# Minibinder variants against a GntR family transcriptional regulator

The starting design is a 67-residue minibinder that sits against a helical face of its target, a DNA-binding GntR family transcriptional regulator.

Starting design: SFNLSEAERETLRQFKDQLGLPADADFSNLPRDDKEMLLRQLRRFARRGAPGSQNLIRFFESELYKQ

Target: MSVTGLEPLPARDERRDQPEPLMQSLHGEVLERLRDFIVEGNLSPGARVPERLLCERFGISRTPLREALKVLAFEGLIDLLPNRGARVRRIGERELTELFDVMGGLEALAGRLACEKISEEAFAALERLHHEMYGHYLRRDLHGYFACNQAIHDAIVAAADNEPLRTTYANFAGRLRRTRYAANLDDDRDRWSEAMREHEEMLDALRRRAGSEMSDILFRHLRNKHRAAAKREGQADENGVEEAVTA

The two are predicted to dock like this:
């Protein structure tokens, strides 16, 4: 468990000229930073949330922290247990499968709609992101590769121009972000190469506005992501158990 | 060896720039699968109609089949 990497909130004087909106913004900042801290894997699944340390790091009392934890529990990132405090929710194999199934359907629908609606400018931007992602692949830049990959999928969802779809997608994507970081800790160039091919198929289908084909490509792409993520989670669980035994 | 025209070199530079690579980036030691992917990316880039694109594509097709 690591609490390093959290930065204190901005200095008080930066916030003095914003009474009520600042108070709401400060609570939003605590929530967003705590969410990112959890999602980015800084606490192991099942680990206790170190509430005292977080209060000290954020410079806040327990009340706003507990309010943020309640929101995160509602979002499915935290378990609030009676007499046991807050713990990072463990995403089991079944839940992971179910989340990827839903994501596959959401992205497939987004792709179909994007084929009907995408502008030439948005398509050109997607092509540029794809080229940038390939550049990161060649440099073995995991962070850049993953950022471009996410931006491409976000752009497809945006091109679908469907607000209920976008908000639903964003909710599930947040739950899966923790798993995606773990899955990319191993430099598996074969999987990255396969993903690049799948993205090429997406661009080709978008260019032809082939909605049914795009839908199938995206659903398969998400299923392939699931297999890679499940393999990494299984390996992490085995390594974690062995390390706990030997420690 | 295949010599690239000034237009082809400029187009290649633009392609490398879009990938975020330096102008002197060398692709000759890529594995075959990565060379095939590079060619597909280049064809996709070339759809924009940059000068010399077709000859540049043919150049990389030739380099791929040398091995």
């Amino acid at each position: 468990m690591s609490v390093t990497g959290l930065e204190p909130l901005p200095a008080r004087d930066e916030r003095r000229d914003q009474p009520e909106p600042l108070m709401q913004s400060l609570h939003g900042e605590v929530l967003e930073r705590l969410r990112d801290f959890i999602v980015e894997g800084n606490l192991s699944p099942g680990a206790r949330v170190p509430e005292r340390l977080l209060c000290e790091r954020f410079g806040i009392s327990r009340t706003p922290l507990r309010e943020a934890l309640k929101v995160l529990a509602f979002e499915g990132l935290i378990d609030l247990l009676p007499n046991r405090g807050a713990r990072v929710r463990r995403i089991g194999e079944r839940e992971l499968t179910e989340l990827f199934d839903v994501m596959g359907g959401l992205e497939a629908l987004a792709g179909r709609l994007a084929c009907e609606k995408i502008s030439e400018e948005a398509f050109a931007a997607l092509e540029r992101l794809h080229h940038e992602m390939y550049g990161h692949y060649l440099r073995r830049d995991l962070h850049g590769y993953f950022a471009c990959n996410q931006a491409i999928h976000d752009a497809i969802v945006a091109a679908a121009d469907n607000e209920p779809l976008r908000t639903t997608y964003a909710n599930f994507a947040g739950r899966l972000r923790r798993t995606r970081y773990a899955a990319n800790l191993d430099d598996d160039r074969d999987r990255w190469s396969e993903a690049m091919r799948e993205h090429e198929e997406m661009l080709d289908a978008l260019r032809r506005r082939a909605g049914s084909e795009m839908s199938d490509i995206l659903f398969r792409h998400l299923r392939n992501k699931h297999r890679a993520a499940a393999k990494r989670e299984g390996q992490a669980d085995e390594n974690g158990v062995e390390e706990a035994v030997t420690a | 060896s295949f010599n690239l025209s000034e237009a082809e070199r400029e187009t290649l530079r633009q392609f490398k720039d879009q990938l975020g690579l330096p102008a002197d980036a060398d692709f000759s030691n890529l594995p075959r699968d990565d060379k095939e992917m590079l060619l597909r990316q280049l064809r996709r880039f070339a759809r924009r109609g940059a000068p010399g694109s077709q000859n540049l594509i043919r150049f990389f097709e030739s380099e791929l089949y040398k091995q």

The binder's first helix and the following loop (Q18 to L21) lie along target R128, H131, Y134 and R139. On its second helix, D34, M37, L38 and Q41 gather around target Y134, while R40, R44 and R47 face the acidic target residues E200 and D204. Throughout, residues numbered above 100 belong to the target, and all substitutions are in the binder. Every structure and outcome here comes from computation, with no experiment behind it.

1. F15W with F27N is predicted to be harmful relative to the starting design. Both phenylalanines sit at the fringe of the interface, F15 grazing target H131 from the first helix and F27 grazing target L138 from the loop. The variant has no reliable placement on the target. Such faint contacts do not explain the loss, which may instead involve the binder's own fold.

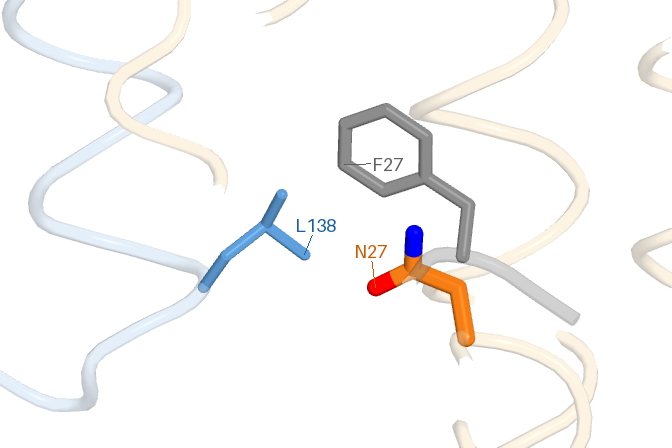
Binder F27N beside target L138, with the old side chain gray, the new one orange and target residues blue, as in all the close-ups. Each close-up shows one of several predicted models, with close polar atoms joined by dashes; the description keeps to bonds found in a majority of the models.

2. L21D with R40K is expected to give a weaker binder. In the starting design, loop residue L21 rests against target R139, and R40 forms a salt bridge with target E200. Aspartate could in principle pair with R139, and lysine keeps the positive charge, but no dependable complex emerges. Losing the loop's nonpolar surface or arginine's reach could be responsible.

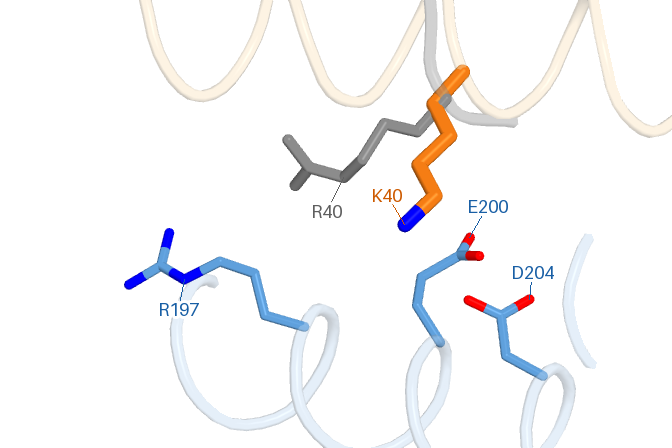
Binder R40K with target R197, E200 and D204.

3. F45S and R47K together are predicted to be harmful. On the second helix, F45 lies against target H131, while R47 pairs with target D204 close to the like-charged R207. The variant's position is uncertain, so its new contacts are unknown. Serine removes an aromatic surface suited to a histidine ring, a plausible cost that cannot be separated from that of the lysine.

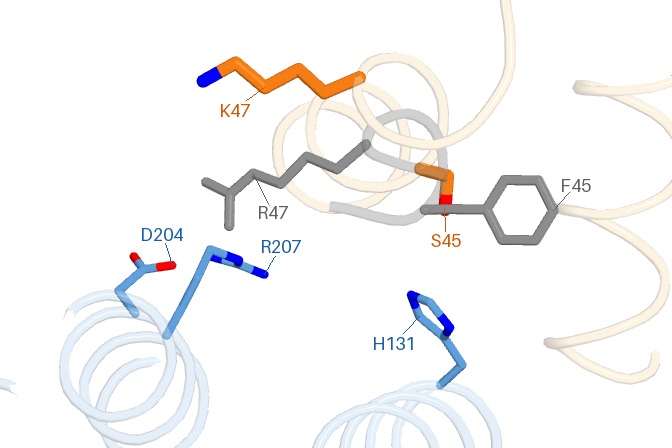
Binder R47K and F45S with target H131, D204 and R207.

4. The variant carrying Q18H and F45Y is expected to bind more weakly than the starting design. Both original residues touch target H131, and Q18 also reaches target R128. The substitutions would bring a polar ring and an extra hydroxyl into this shared patch. Crowding or poorly satisfied polar groups might follow, but the modelled complex is too uncertain to show either.

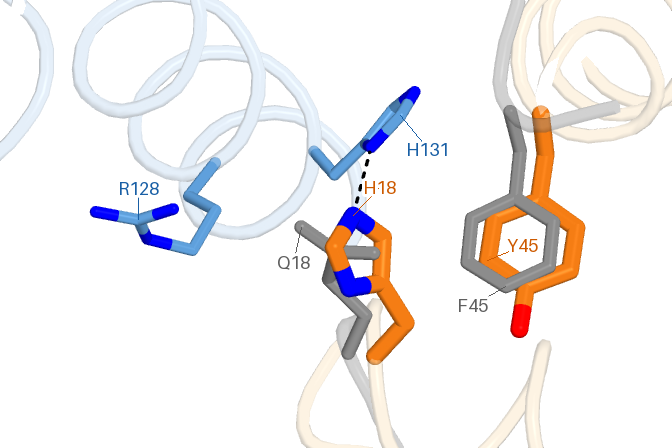
Binder Q18H and F45Y near target R128 and H131.

5. Combining L19Y with R40P is predicted to be harmful. L19, at the end of the first helix, nestles against target H131 and Y134, where tyrosine may be too large. Proline removes the charge that pairs R40 with target E200 and tends to disrupt a helix from within. The variant settles into no clear arrangement, and either substitution could account for that.

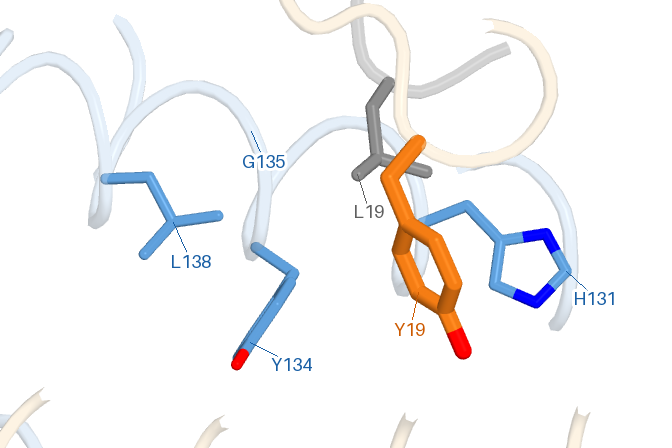
Binder L19Y among target H131, Y134, G135 and L138.

6. A weaker binder is expected from M37H with R47W. The flexible M37 side chain fits against target Y134, S193 and M196, and histidine is a stiffer, more polar replacement. Tryptophan at 47 removes a positive charge near target R207 but also gives up the salt bridge to target D204. Neither new side chain can be placed with confidence.

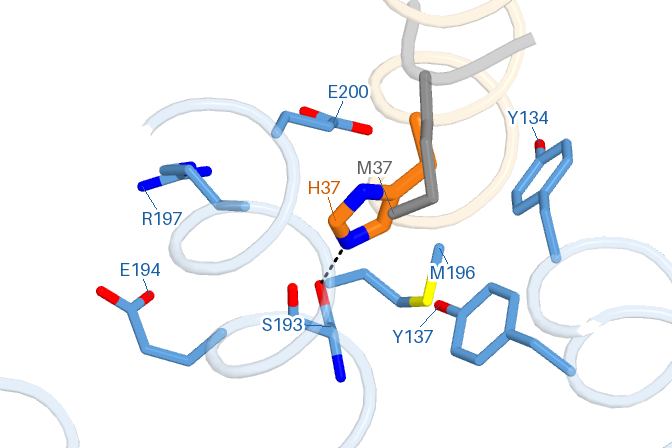
Binder M37H with surrounding target residues, including Y134, S193, M196 and E200.

7. G20Y with Q41V is predicted to be harmful, leaving the starting design as the running best. The backbone of G20 hydrogen-bonds to target R139, while Q41 hydrogen-bonds to target H130 and E200 and leans on Y134. No trustworthy complex results. Valine cannot make those side-chain bonds, and tyrosine may resist a loop shape that glycine allows.

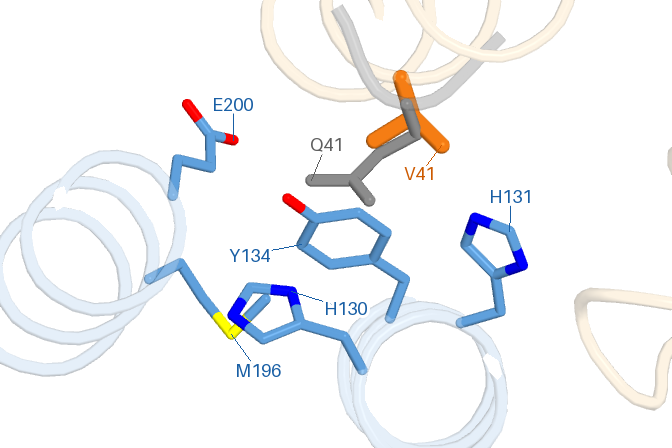
Binder Q41V facing target H130, H131, Y134, M196 and E200.

8. Q18V with L21F is predicted to be helpful, and both are carried forward in the new running best. V18 keeps the contact with target H131 but lets go of R128, while F21 covers target L138 as well as R139. Elsewhere, binder D34 gains a salt bridge to target R140, whereas R40 stops packing against E200, Q41 loses its bond to H130 and R47 its bridge to D204. Better nonpolar coverage may outweigh these losses, though neither substitution can be credited alone.

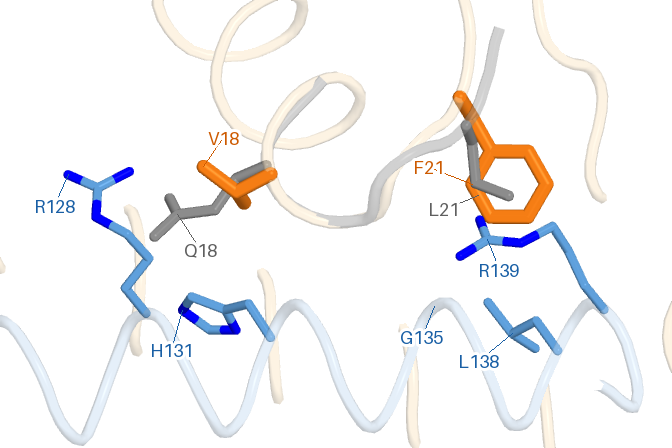
Binder L21F and Q18V along target R128, H131, G135, L138 and R139.

9. With M37H and R40H, the binder is expected to be weaker than the running best. H37 still lies against target Y134 and adds hydrogen bonds to Y134 and E200, but it loses methionine's contact with target M196. H40 offers E200 a hydrogen bond in place of arginine's salt bridge. The new polar contacts apparently do not repay the lost packing and charge pairing.

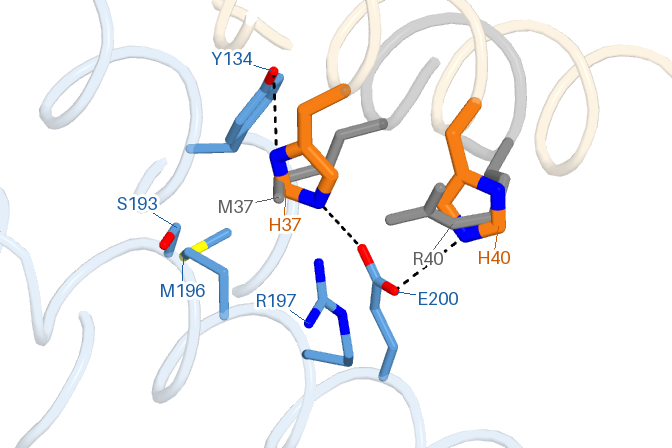
Binder M37H and R40H with target Y134, S193, M196, R197 and E200.

10. L19Y paired with R44I is predicted to be very harmful. In the running best, L19 fits against target H131, Y134 and G135, with its backbone bonded to R139, and R44 forms a salt bridge with target D204. The variant cannot be positioned reliably. Isoleucine forfeits the charge pair, and L19Y also features in variant 5, consistent with limited room at 19 without proving it.

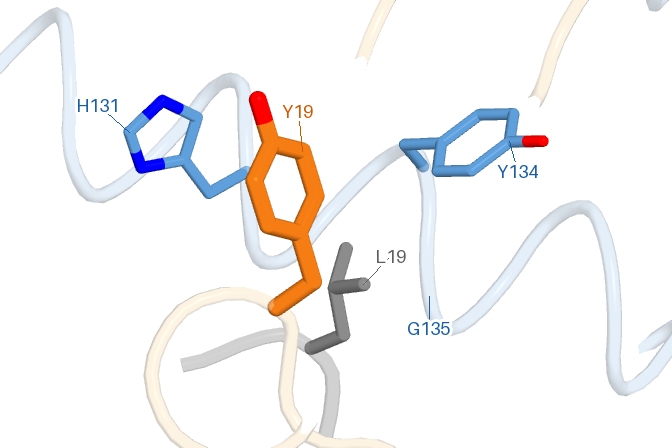
Binder L19Y against target H131, Y134 and G135.

11. R40E and F45Y are expected to make a much weaker binder. The charge reversal puts an acid where R40 pairs with target E200, so repulsion is a likely cost, even with target R197 nearby. Tyrosine adds a hydroxyl to the ring that meets target H131. With no credible structure for this complex, the share due to each is unresolved.

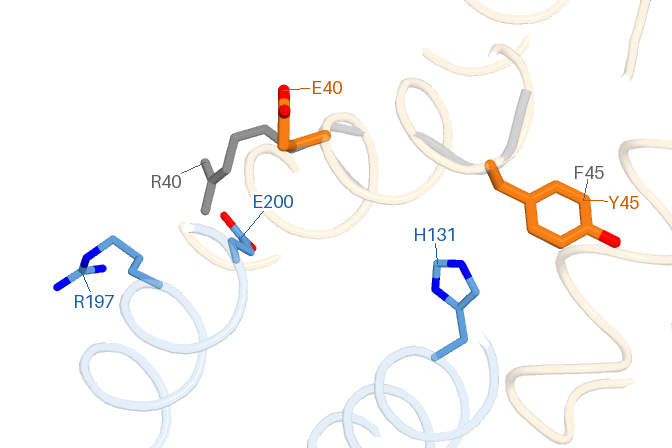
Binder R40E and F45Y, laid onto the earlier design's pose, with target H131, R197 and E200.

12. The pair M37V and F45I is predicted to be strongly harmful. M37 reaches target Y134 and M196, and F45 meets target H131; where their replacements would sit is unclear. Both new residues are nonpolar, but they are shorter, branch close to the backbone and are less suited to those long reaches from a helix. Hydrophobic character alone seems insufficient at one or both positions.

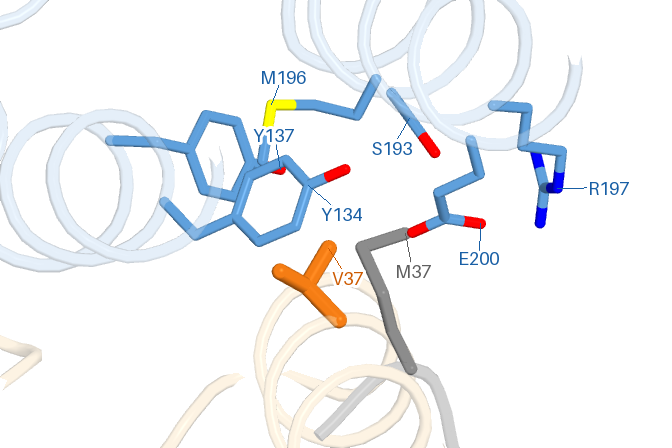
Binder M37V with nearby target residues, including Y134, Y137, S193 and M196.

13. Much weaker binding is expected when L38F accompanies F45S. L38 only brushes target L138 in the running best, so a bulkier ring might disturb the binder's own packing as much as the interface. Serine again removes the aromatic contact with target H131, as in variant 3. The prediction yields no convincing bound arrangement to distinguish these explanations.

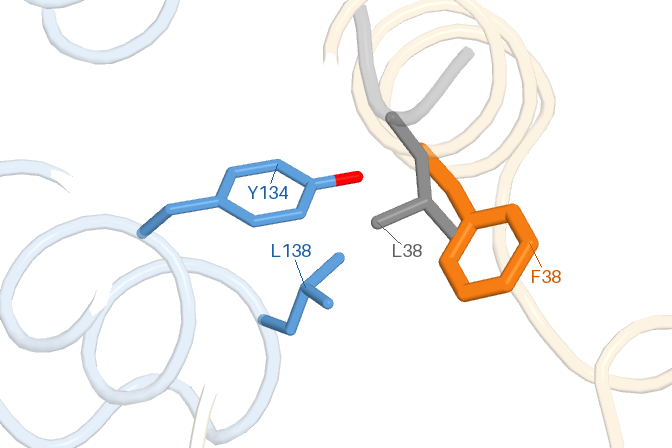
Binder L38F near target Y134 and L138.

14. V18I with G49Y is expected to give a much stronger binder, and both substitutions join the running best. I18 spans target R128 and H131, where valine reaches only H131. Y49, on the second helix, just skims R128, where glycine has no consistent target contact. Binder Q41 regains its hydrogen bond to H130 and packs against H131, and R44 settles against target E127, while the D34 bridge to R140 and the Q41 bond to E200 disappear. A closer fit along this target helix may explain the gain, with either substitution contributing.

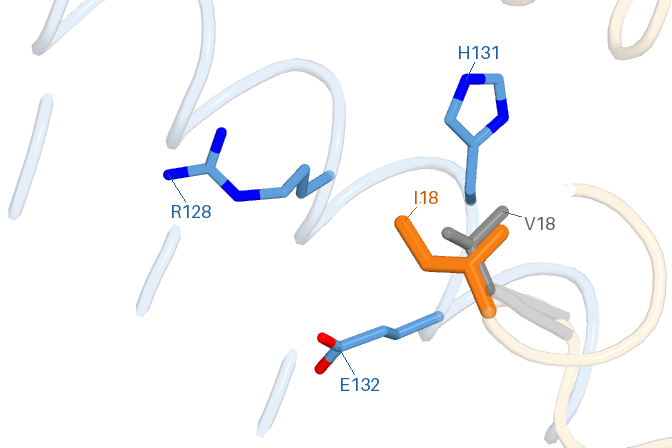
Binder V18I beside target R128, H131 and E132.

15. I18W with F45Y is predicted to be very harmful. W18 touches target E127 as well as R128 and H131, and Y45 stays against H131. Binder F15 gains packing against H131, D17 a salt bridge to R128, and L38 a backbone hydrogen bond to Y134. However, Q41 loses its hydrogen bond and packing with H131, and R44 leaves E127. The larger rings may displace contacts that matter more than those they add.

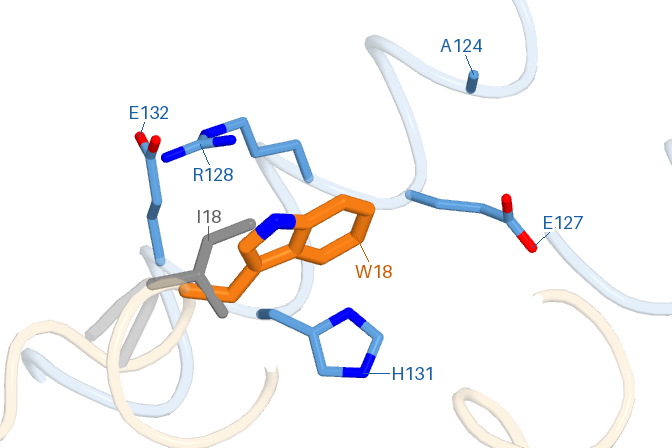
Binder I18W with target A124, E127, R128, H131 and E132.

16. From I18V and R48V, a far weaker binder is expected. Valine at 18 gives up target R128 and keeps H131. R48, on the second helix, forms salt bridges with target E120 and E127 and lies across A124, whereas V48 scarcely reaches E127. Binder R44 also loses E127, although Q41 recovers its bond to E200. The lost charge pairing is a likely cost, but the shorter residue at 18 may share the responsibility.

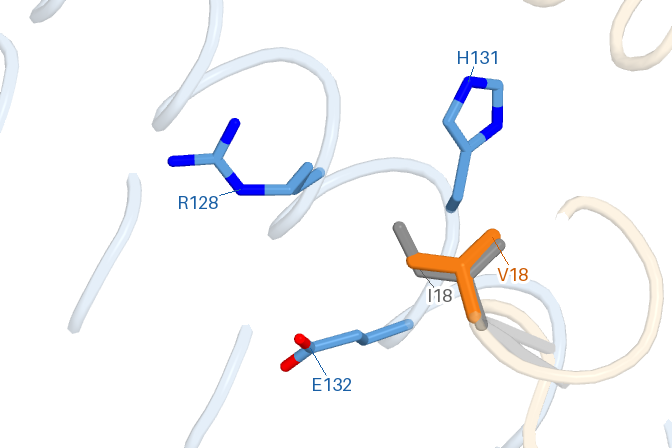
Binder I18V beside target R128, H131 and E132.

The best design overall is variant 14, which differs from the start by Q18I, L21F and G49Y. Its interface is modelled with confidence, and it is expected to be a much stronger binder than the starting design.

Final design: SFNLSEAERETLRQFKDILGFPADADFSNLPRDDKEMLLRQLRRFARRYAPGSQNLIRFFESELYKQ

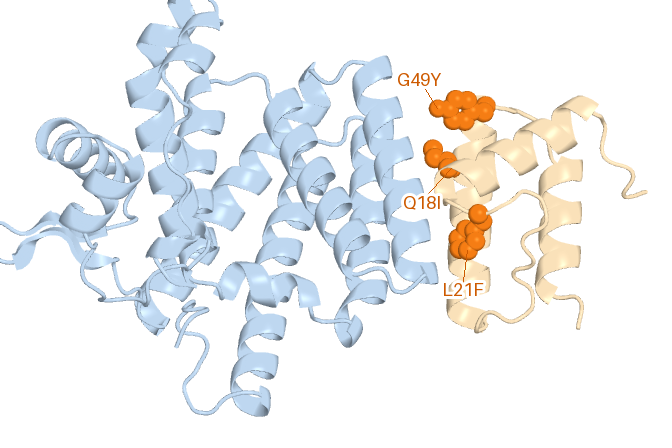
The whole final complex, with the target pale blue, the binder pale orange and the side chains that differ from the start as orange spheres.

The predictions favor a binder that covers the target helix from R128 to R139 with well-fitted nonpolar side chains: isoleucine at 18, leucine at 19 and phenylalanine at 21, with glycine at 20 offering its backbone to target R139. On the second helix, they favor flexible methionine at 37 against target Y134 and M196, leucine at 38, and phenylalanine at 45 against target H131. Tyrosine at 49 belongs to the best combination despite making little contact.

Polar residues complete the preferred interface. Binder D34 hydrogen-bonds to target Y134 and Y137, and Q41 to H130 and H131. Arginines at 40, 44 and 48 meet the target's acids: E200, D204, and the E120 and E127 pair, respectively.

Because substitutions come in pairs, these preferences are inferences about individual positions. With that limit, the predictions favor avoiding aromatic rings at 18 and 19, an acid at 21, histidine or valine at 37, and replacement of those arginines. They also favor keeping F45, since every variant that changes it fares worse, even when the change is only to tyrosine.